Client: The site combines exposed strand backbone, greasy side chains and scattered charges. How does a small protein satisfy all three?

Consultant: It has to pair with the backbone and cover the nonpolar surface without burying a charge that has no partner. All structures and binding effects here are computed, not measured.

Client: The target is Sesamum disease resistance RPP13-like protein 3, possibly just one domain: MGGIGKSTLPREVYNHVDVAARFECRAWAAVSREFNPKEIIKSLMLQLLDREEKREMLEIMEKSDLQNVKNMLHQQLQGKRYFIVLDDVWQEEAWESLTGAFPDEEAYIEM

The starting minibinder, 79 residues long, is: PPPVFIIPDVKFSFKKLSEEKAEEIKEKAREAVKSGDEDLAIALAVYAGILLSYSKNGGKAIEDAKEFFEELEEIKENQ

Structure prediction before any mutation:
């Protein structure tokens, strides 16, 4: 815990505000410098799936290539009010590697 | 590094972490409520709370975020 390099306070904000009242589904994934896009998507999927669906879907994702798991996440989010957080994103390549996994056209807001 | 937020039709991140930036983001959230974009407003409010959690006053970030959500709801109700 102390040696992981992440604060628990940002996650508490994510969990303590009425985010669930506004969004049908939420997921939080830590990316890191040595990212694996398939593992990021699997982590998001496991947070989004109902308990009954997780085991079967994990087995399918293990056998699927990256494009297929992107399509699975895309389908899971389609038509839902979702809120996804990607933490610890050190490289644009990590974000770009996830292109196509999210259903909507994206406007990138940089402030 | 700051987190990346993804909601329908919008993804965003901010270049720097500061209390000043958090206040700018809160103002954007107020504007979003007034324009009827509630999903964006809530996501921006969460982001502001996360930015504040990285500041010297981060221990109050949860209470501040909750108070700000109440403010946004009041703005919406007065529209």
């Amino acid at each position: 815990m102390g040696g992981i390099g992440k604060s628990t306070l940002p996650r508490e904000v994510y969990n303590h505000v009425d985010v669930a009242a506004r969004f049908e589904c939420r997921a939080w994934a830590a990316v890191s410098r040595e990212f694996n896009p398939k593992e990021i998507i699997k982590s998001l999927m496991l947070q989004l799936l109902d308990r009954e669906e997780k085991r079967e879907m994990l087995e399918i994702m293990e056998k699927s290539d990256l494009q297929n798991v992107k399509n699975m996440l895309h389908q899971q989010l389609q038509g839902k009010r979702y809120f996804i957080v990607l933490d610890d994103v050190w490289q644009e390549e990590a974000w770009e590697s996830l292109t196509g996994a999210f259903p909507d056209e994206e406007a990138y807001i940089e402030m | 590094p700051p987190p990346v937020f993804i909601i329908p039709d919008v993804k965003f991140s901010f270049k720097k972490l500061s209390e000043e930036k958090a206040e700018e983001i809160k103002e954007k959230a107020r504007e979003a409520v007034k324009s009827g974009d509630e999903d964006l407003a809530i996501a921006l409010a969460v982001y502001a709370g996360i930015l504040l959690s990285y500041s010297k006053n981060g221990g109050k970030a949860i209470e501040d975020a909750k108070e700000f959500f109440e403010e946004l709801e009041e703005i919406k109700e007065n529209q």

Each step makes replacements in the incumbent, the best binder so far. Is F69Y predicted to bind worse than the starting design?

Consultant: Yes, worse. F69, in the binder's third helix, only grazes target D18. Tyrosine adds a hydroxyl, but the variant cannot be placed reliably, so the cause is unclear.

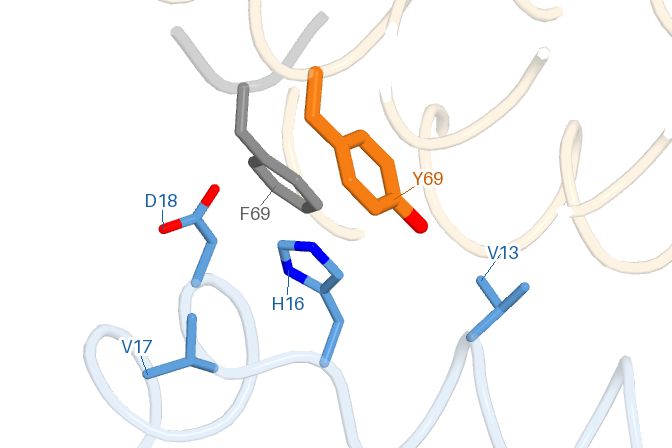
F69Y near target V13, H16 and D18, with the old side chain gray, the new one orange and target residues blue. Throughout, dashed lines are the polar contacts of just the one model drawn; the text goes by what most predictions agree on, which may be fewer bonds.

Client: I only have budget for variants predicted to improve binding. Does P8A+L40M+S53A qualify?

Consultant: It doesn't; predicted binding goes down. The binder's loop residue P8 rests on target Y82, while in its second helix L40 brushes target I109 and S53 meets target L9. With no dependable pose for the variant, I can't apportion blame.

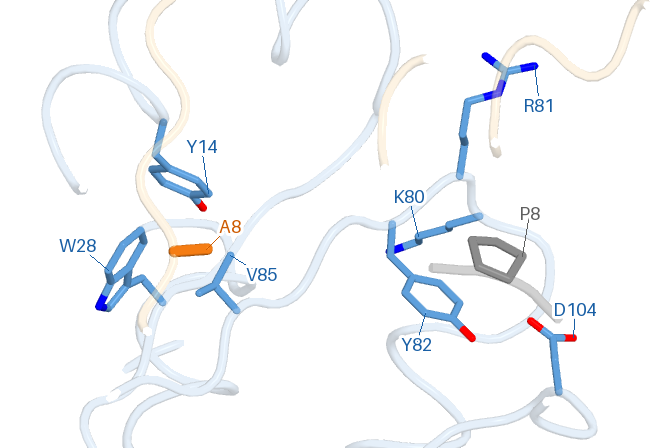
P8A, overlaid on the earlier pose, near target R81, Y82 and D104.

Client: What is the expected affinity change for I6V+S13N+K21R?

Consultant: A decrease. I6, on the binder's first strand, nestles among target I84, L86, W95 and F102. Binder S13 pairs with the backbone of target I109, and binder K21 touches target M111. Valine might underfill the greasy pocket, but the pose is uncertain and the replacements come together.

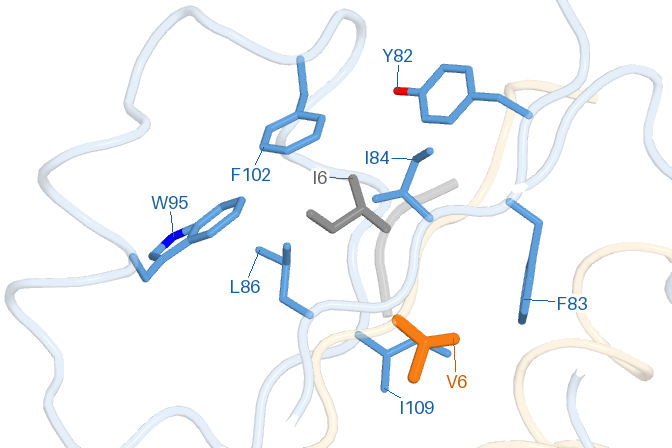
I6V among target I84, L86, W95 and F102.

Client: In the model, does P1A+P8A+A43E tighten or loosen the complex?

Consultant: It loosens the modelled complex. The binder gives up proline rings that lie against target D88, V89, W90 and Y82, and acquires a charge beside target F23 and F83. Either could be costly; no reliable pose emerges to distinguish them.

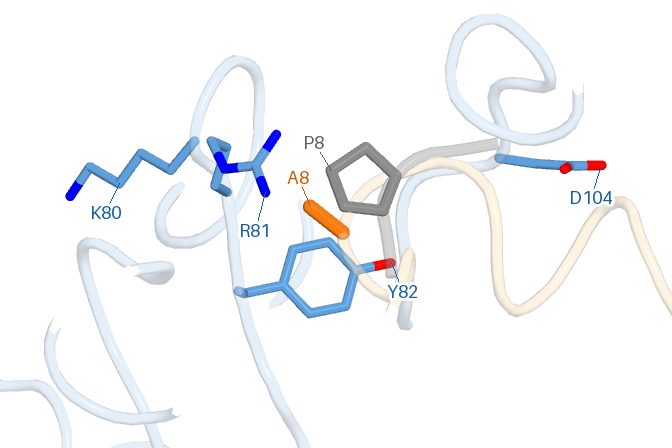
P8A beside target K80, R81 and Y82.

Client: Compare I42L with the incumbent: which is predicted to bind more tightly?

Consultant: The incumbent. I42, in the binder's second helix, leans on target R22 and F23. Leucine is the same size but branches differently, so shape may matter, although the variant's placement is too uncertain to show how.

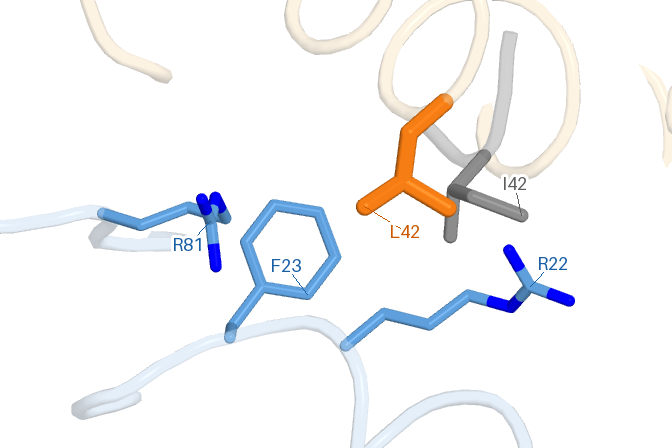
I42L near target R22, F23 and R81.

Client: Is F12Y predicted to bind worse than the incumbent?

Consultant: Yes, worse. F12, on the binder's second strand, touches target I109. A polar hydroxyl may suit that nonpolar neighbor poorly, but there is no trustworthy pose to check.

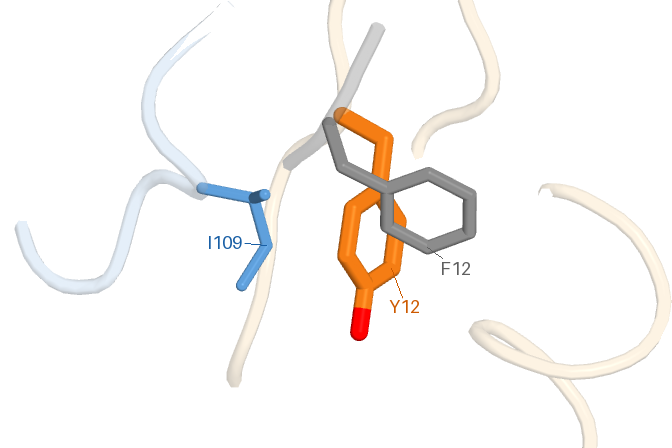
F12Y beside target I109.

Client: Does I6M+K11Y+F14E merit my budget?

Consultant: It doesn't; predicted binding falls. It alters the binder's pocket-filling I6, removes K11's salt bridge to target E106, and substitutes an acid for the ring touching target M111. The variant has no convincing pose, so the culprit is unknown.

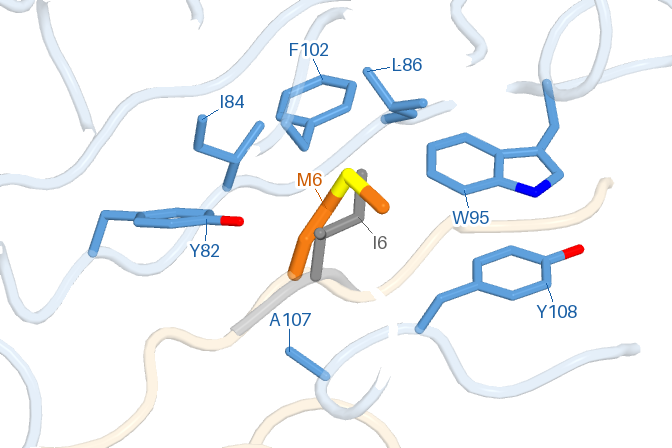
I6M among target I84, L86, W95 and F102.

Client: What affinity change is expected for D9G+Y54K+I62V?

Consultant: A large increase, making this the incumbent. Binder D9 sits close to target D104, acid against acid; glycine removes that repulsion and forms a backbone hydrogen bond with D104. In the binder's second helix, Y54 against target P10 becomes a lysine bridging to target E12. Binder V62 lacks the steady contacts isoleucine had with target E12, V13 and H16. Better charge matching is a plausible explanation, but no replacement is isolated.

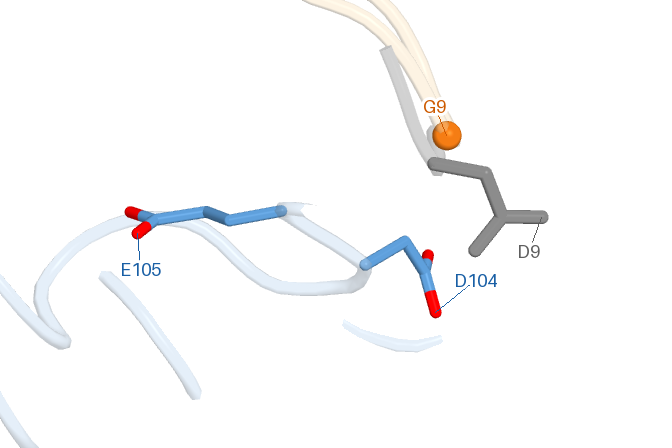
D9G beside target D104 and E105.

Client: Does F5Y tighten or loosen the modelled complex?

Consultant: It loosens it greatly. F5, on the binder's first strand, reaches target P10, V13, F83 and V85; tyrosine keeps only F83 and V85. I infer that this greasy patch has no good partner for a hydroxyl.

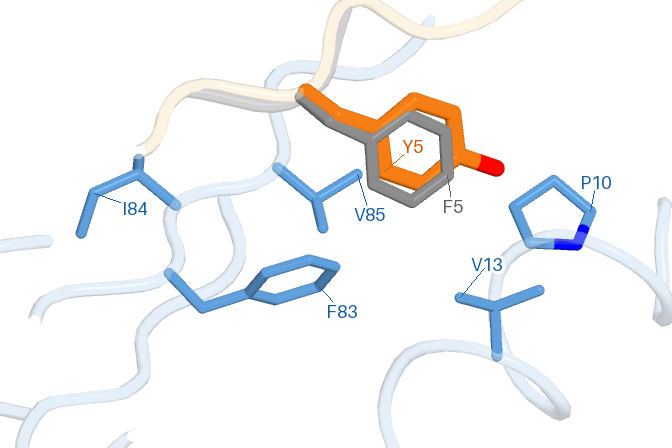
F5Y near target P10, V13, F83 and V85.

Client: Which is predicted to bind more tightly, V4K or the incumbent?

Consultant: The incumbent, by far. Binder V4 pairs with the backbone of target L86 and touches target W95. Lysine keeps both, adding contact with target V89 and a salt bridge to target E92, while several contacts elsewhere rearrange. The local gains don't explain the result; perhaps valine's preference for strands matters more.

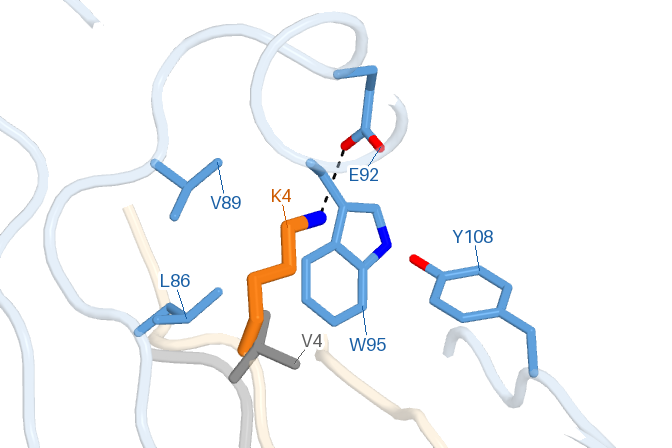
V4K near target L86, V89, E92 and W95.

Client: Is V46A predicted to bind worse than the incumbent?

Consultant: No, it's better, and becomes the incumbent. V46, in the binder's second helix, presses against target V13, H16 and V19, whereas alanine only skims V13, V19 and F83. Binder E38 now reaches target R22. A smaller side chain may let the helix settle more comfortably.

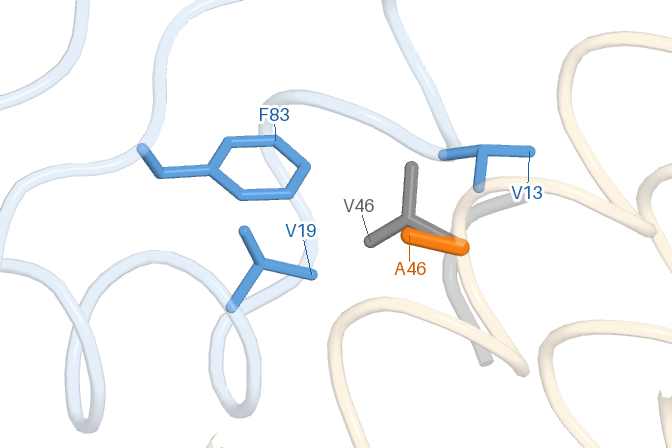
V46A near target V13, V19 and F83, with the old binder overlaid on the new pose.

Client: Does I6F+G9L+F12L qualify for funding?

Consultant: It doesn't; predicted binding drops sharply. Binder F6 keeps its backbone pairing but loses isoleucine's contact with target W95. Binder L9 touches and hydrogen-bonds to target D104, which glycine now only grazes, and binder L12 still meets target I109. A ring may fit the pocket badly, or the loop may need glycine's flexibility; this step can't separate them.

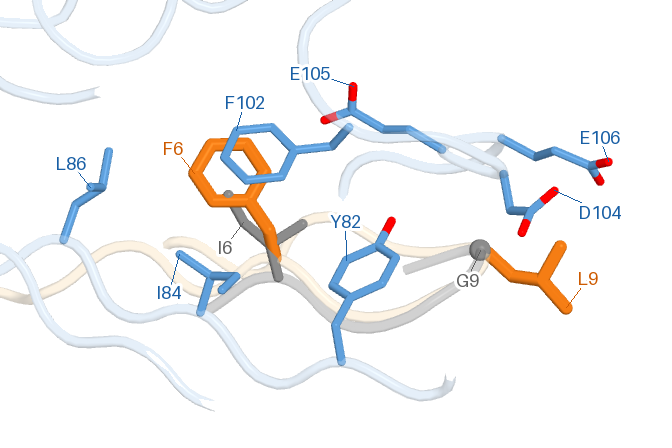
I6F and G9L near target I84, L86, F102 and D104.

Client: What is the expected affinity change for P1V+I6M+K11M?

Consultant: A decrease, and the binder shifts. Its V1 loses proline's hold on target D88 and W90. Its strands trade partners: M11 pairs with target I84 and L86, while M6 leaves the pocket to pair with target I109. Making position 11 greasy may encourage that exchange, though it isn't tested alone.

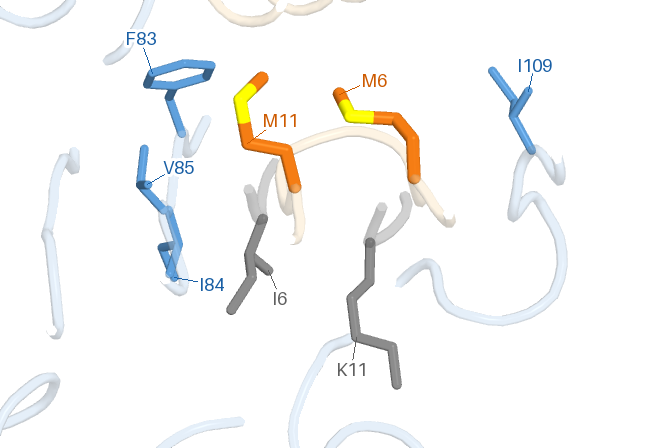
K11M and I6M near target F83, I84, V85 and I109, with the old binder overlaid on the new pose.

Client: In the model, does D39F tighten or loosen the complex?

Consultant: It loosens it considerably. D39, in the binder's second helix, forms a salt bridge with target R22 and touches target F23. Phenylalanine meets F23 and target R81 but cannot pair charges, and binder I42 loses contact with F23. The added nonpolar surface apparently can't compensate.

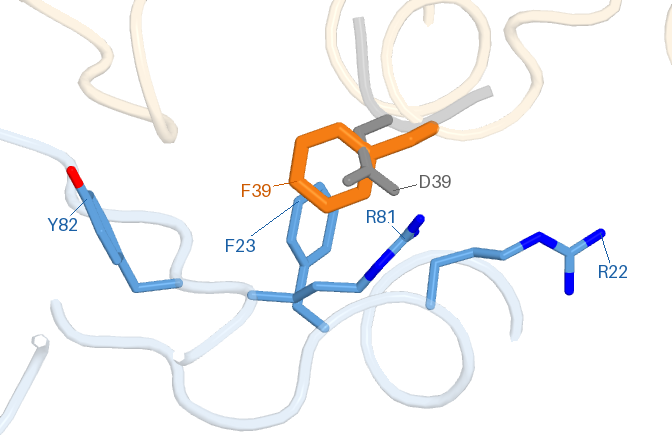
D39F near target R22, F23 and R81.

Client: Between F12H and the incumbent, which has the tighter predicted binding?

Consultant: The incumbent. Binder F12 lies against target I109, whereas histidine finds no lasting partner. Next door, binder S13 loses its backbone bond to I109, and binder F14 leaves target M111. Together with F12Y, this suggests polar rings suit the position poorly.

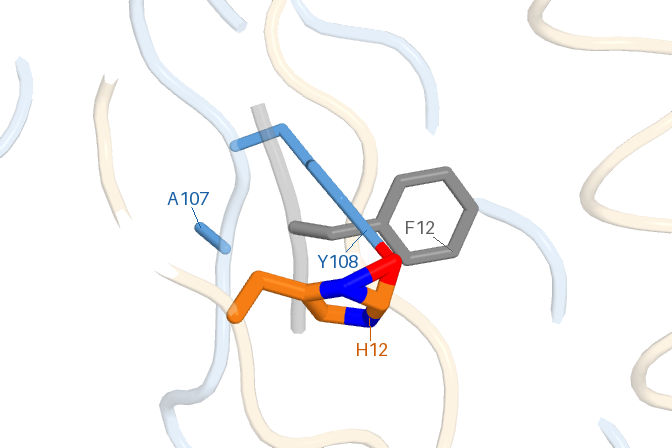
F12H near target A107 and Y108, with the old binder overlaid on the new pose.

Client: Is F5I predicted to be a worse binder than the incumbent?

Consultant: No, it's better, and is carried forward. Like phenylalanine, isoleucine covers target F83 and V85. Binder A43 and A46 gain contact with target F23 and F83 respectively, although binder F12 and S13 lose their contacts with target I109. A compact, strand-favoring side chain may let the helix approach, while avoiding the polarity of tyrosine.

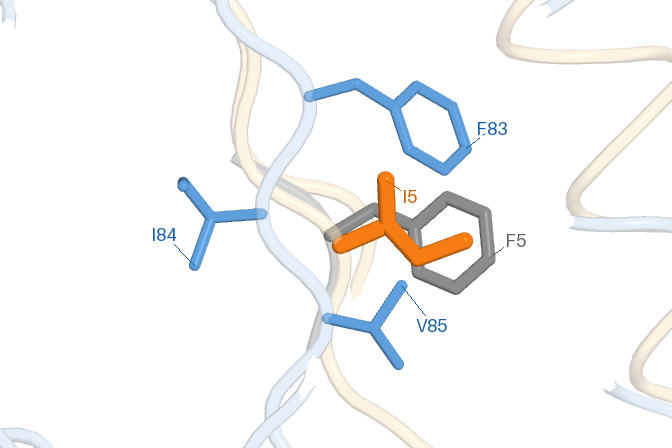
F5I beside target F83, I84 and V85.

Client: Should my budget stretch to P8G?

Consultant: No; predicted binding declines. Binder P8 rests against target Y82, which glycine scarcely reaches. Binder P1 also loses target D88, despite new contacts with target I109 and M111 elsewhere. Proline probably supplies both surface and loop rigidity, consistent with the earlier variants containing P8A.

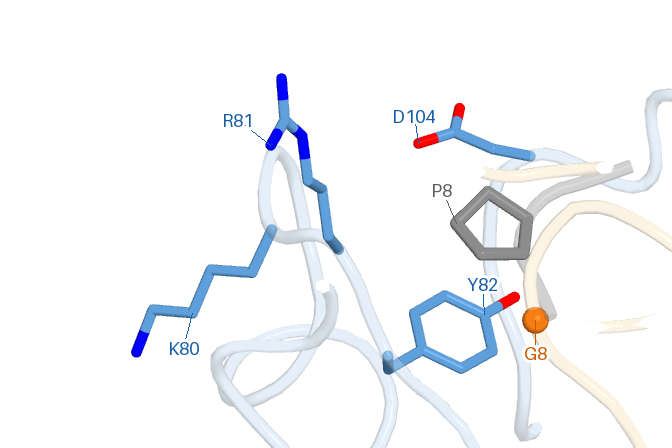
P8G near target R81, Y82 and D104.

Client: What affinity change do you expect for V4K+I7Y+K11V?

Consultant: A large decrease, with a shifted pose. Binder K4 loses the backbone pairing with target L86 and lies against target W95 and Y108. Binder Y7 abandons target F23 and F83 for A107. Binder V11 gives up lysine's backbone bond to target I109 and salt bridge to target E110. The strand pairing is rearranged; V4K was unfavorable alone, but its share here is unknown.

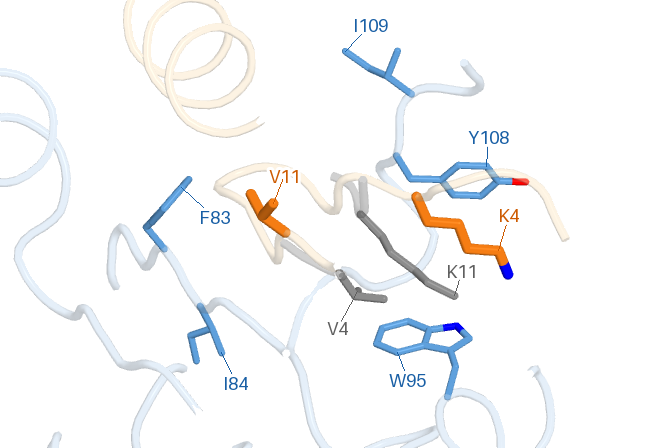
K11V and V4K near target I84, W95, Y108 and I109, with the old binder overlaid on the new pose.

Client: Which design is best overall?

Consultant: The one carrying F5I+D9G+V46A+Y54K+I62V. It is predicted to bind far better than the start, with a confidently modelled interface. Its sequence is: PPPVIIIPGVKFSFKKLSEEKAEEIKEKAREAVKSGDEDLAIALAAYAGILLSKSKNGGKAVEDAKEFFEELEEIKENQ

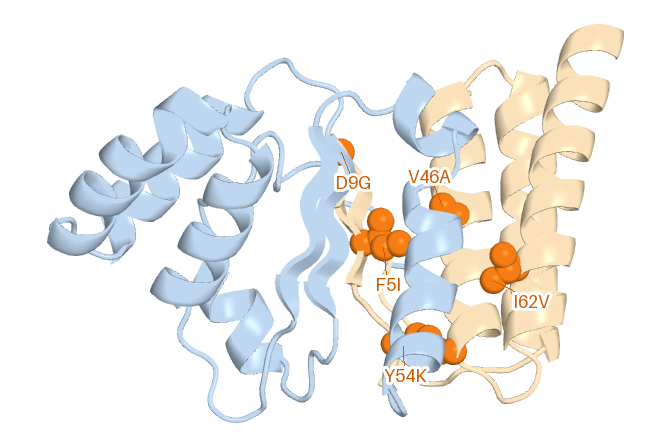
The whole final complex, with the target pale blue, the binder pale orange and side chains that differ from the start as orange spheres.

Client: So what does this target want from a binder?

Consultant: The predictions favor a nonpolar first strand paired with target I84 and L86. Binder V4 and I6 make the backbone bonds, with I6 filling the pocket by target W95 and F102. On the other face, binder I5 and I7 cover target F83, along with V85 and F23 respectively. Proline is favored at binder position 8, against target Y82. On the binder's second strand, K11 pairs with target I109 and bridges to target E110, and phenylalanine is preferred to polar rings at position 12.

Along the binder's second helix, the predictions favor an acid at 39 facing target R22, isoleucine at 42 and a small side chain at 46. Glycine at 9, lysine at 54 and valine at 62 are supported only as a group, with K54 finally bridging to target D87.

They disfavor tyrosine at binder positions 5 and 69, lysine at 4, and combinations that rearrange the strand pairing. An extra contact or salt bridge does not by itself ensure tighter predicted binding.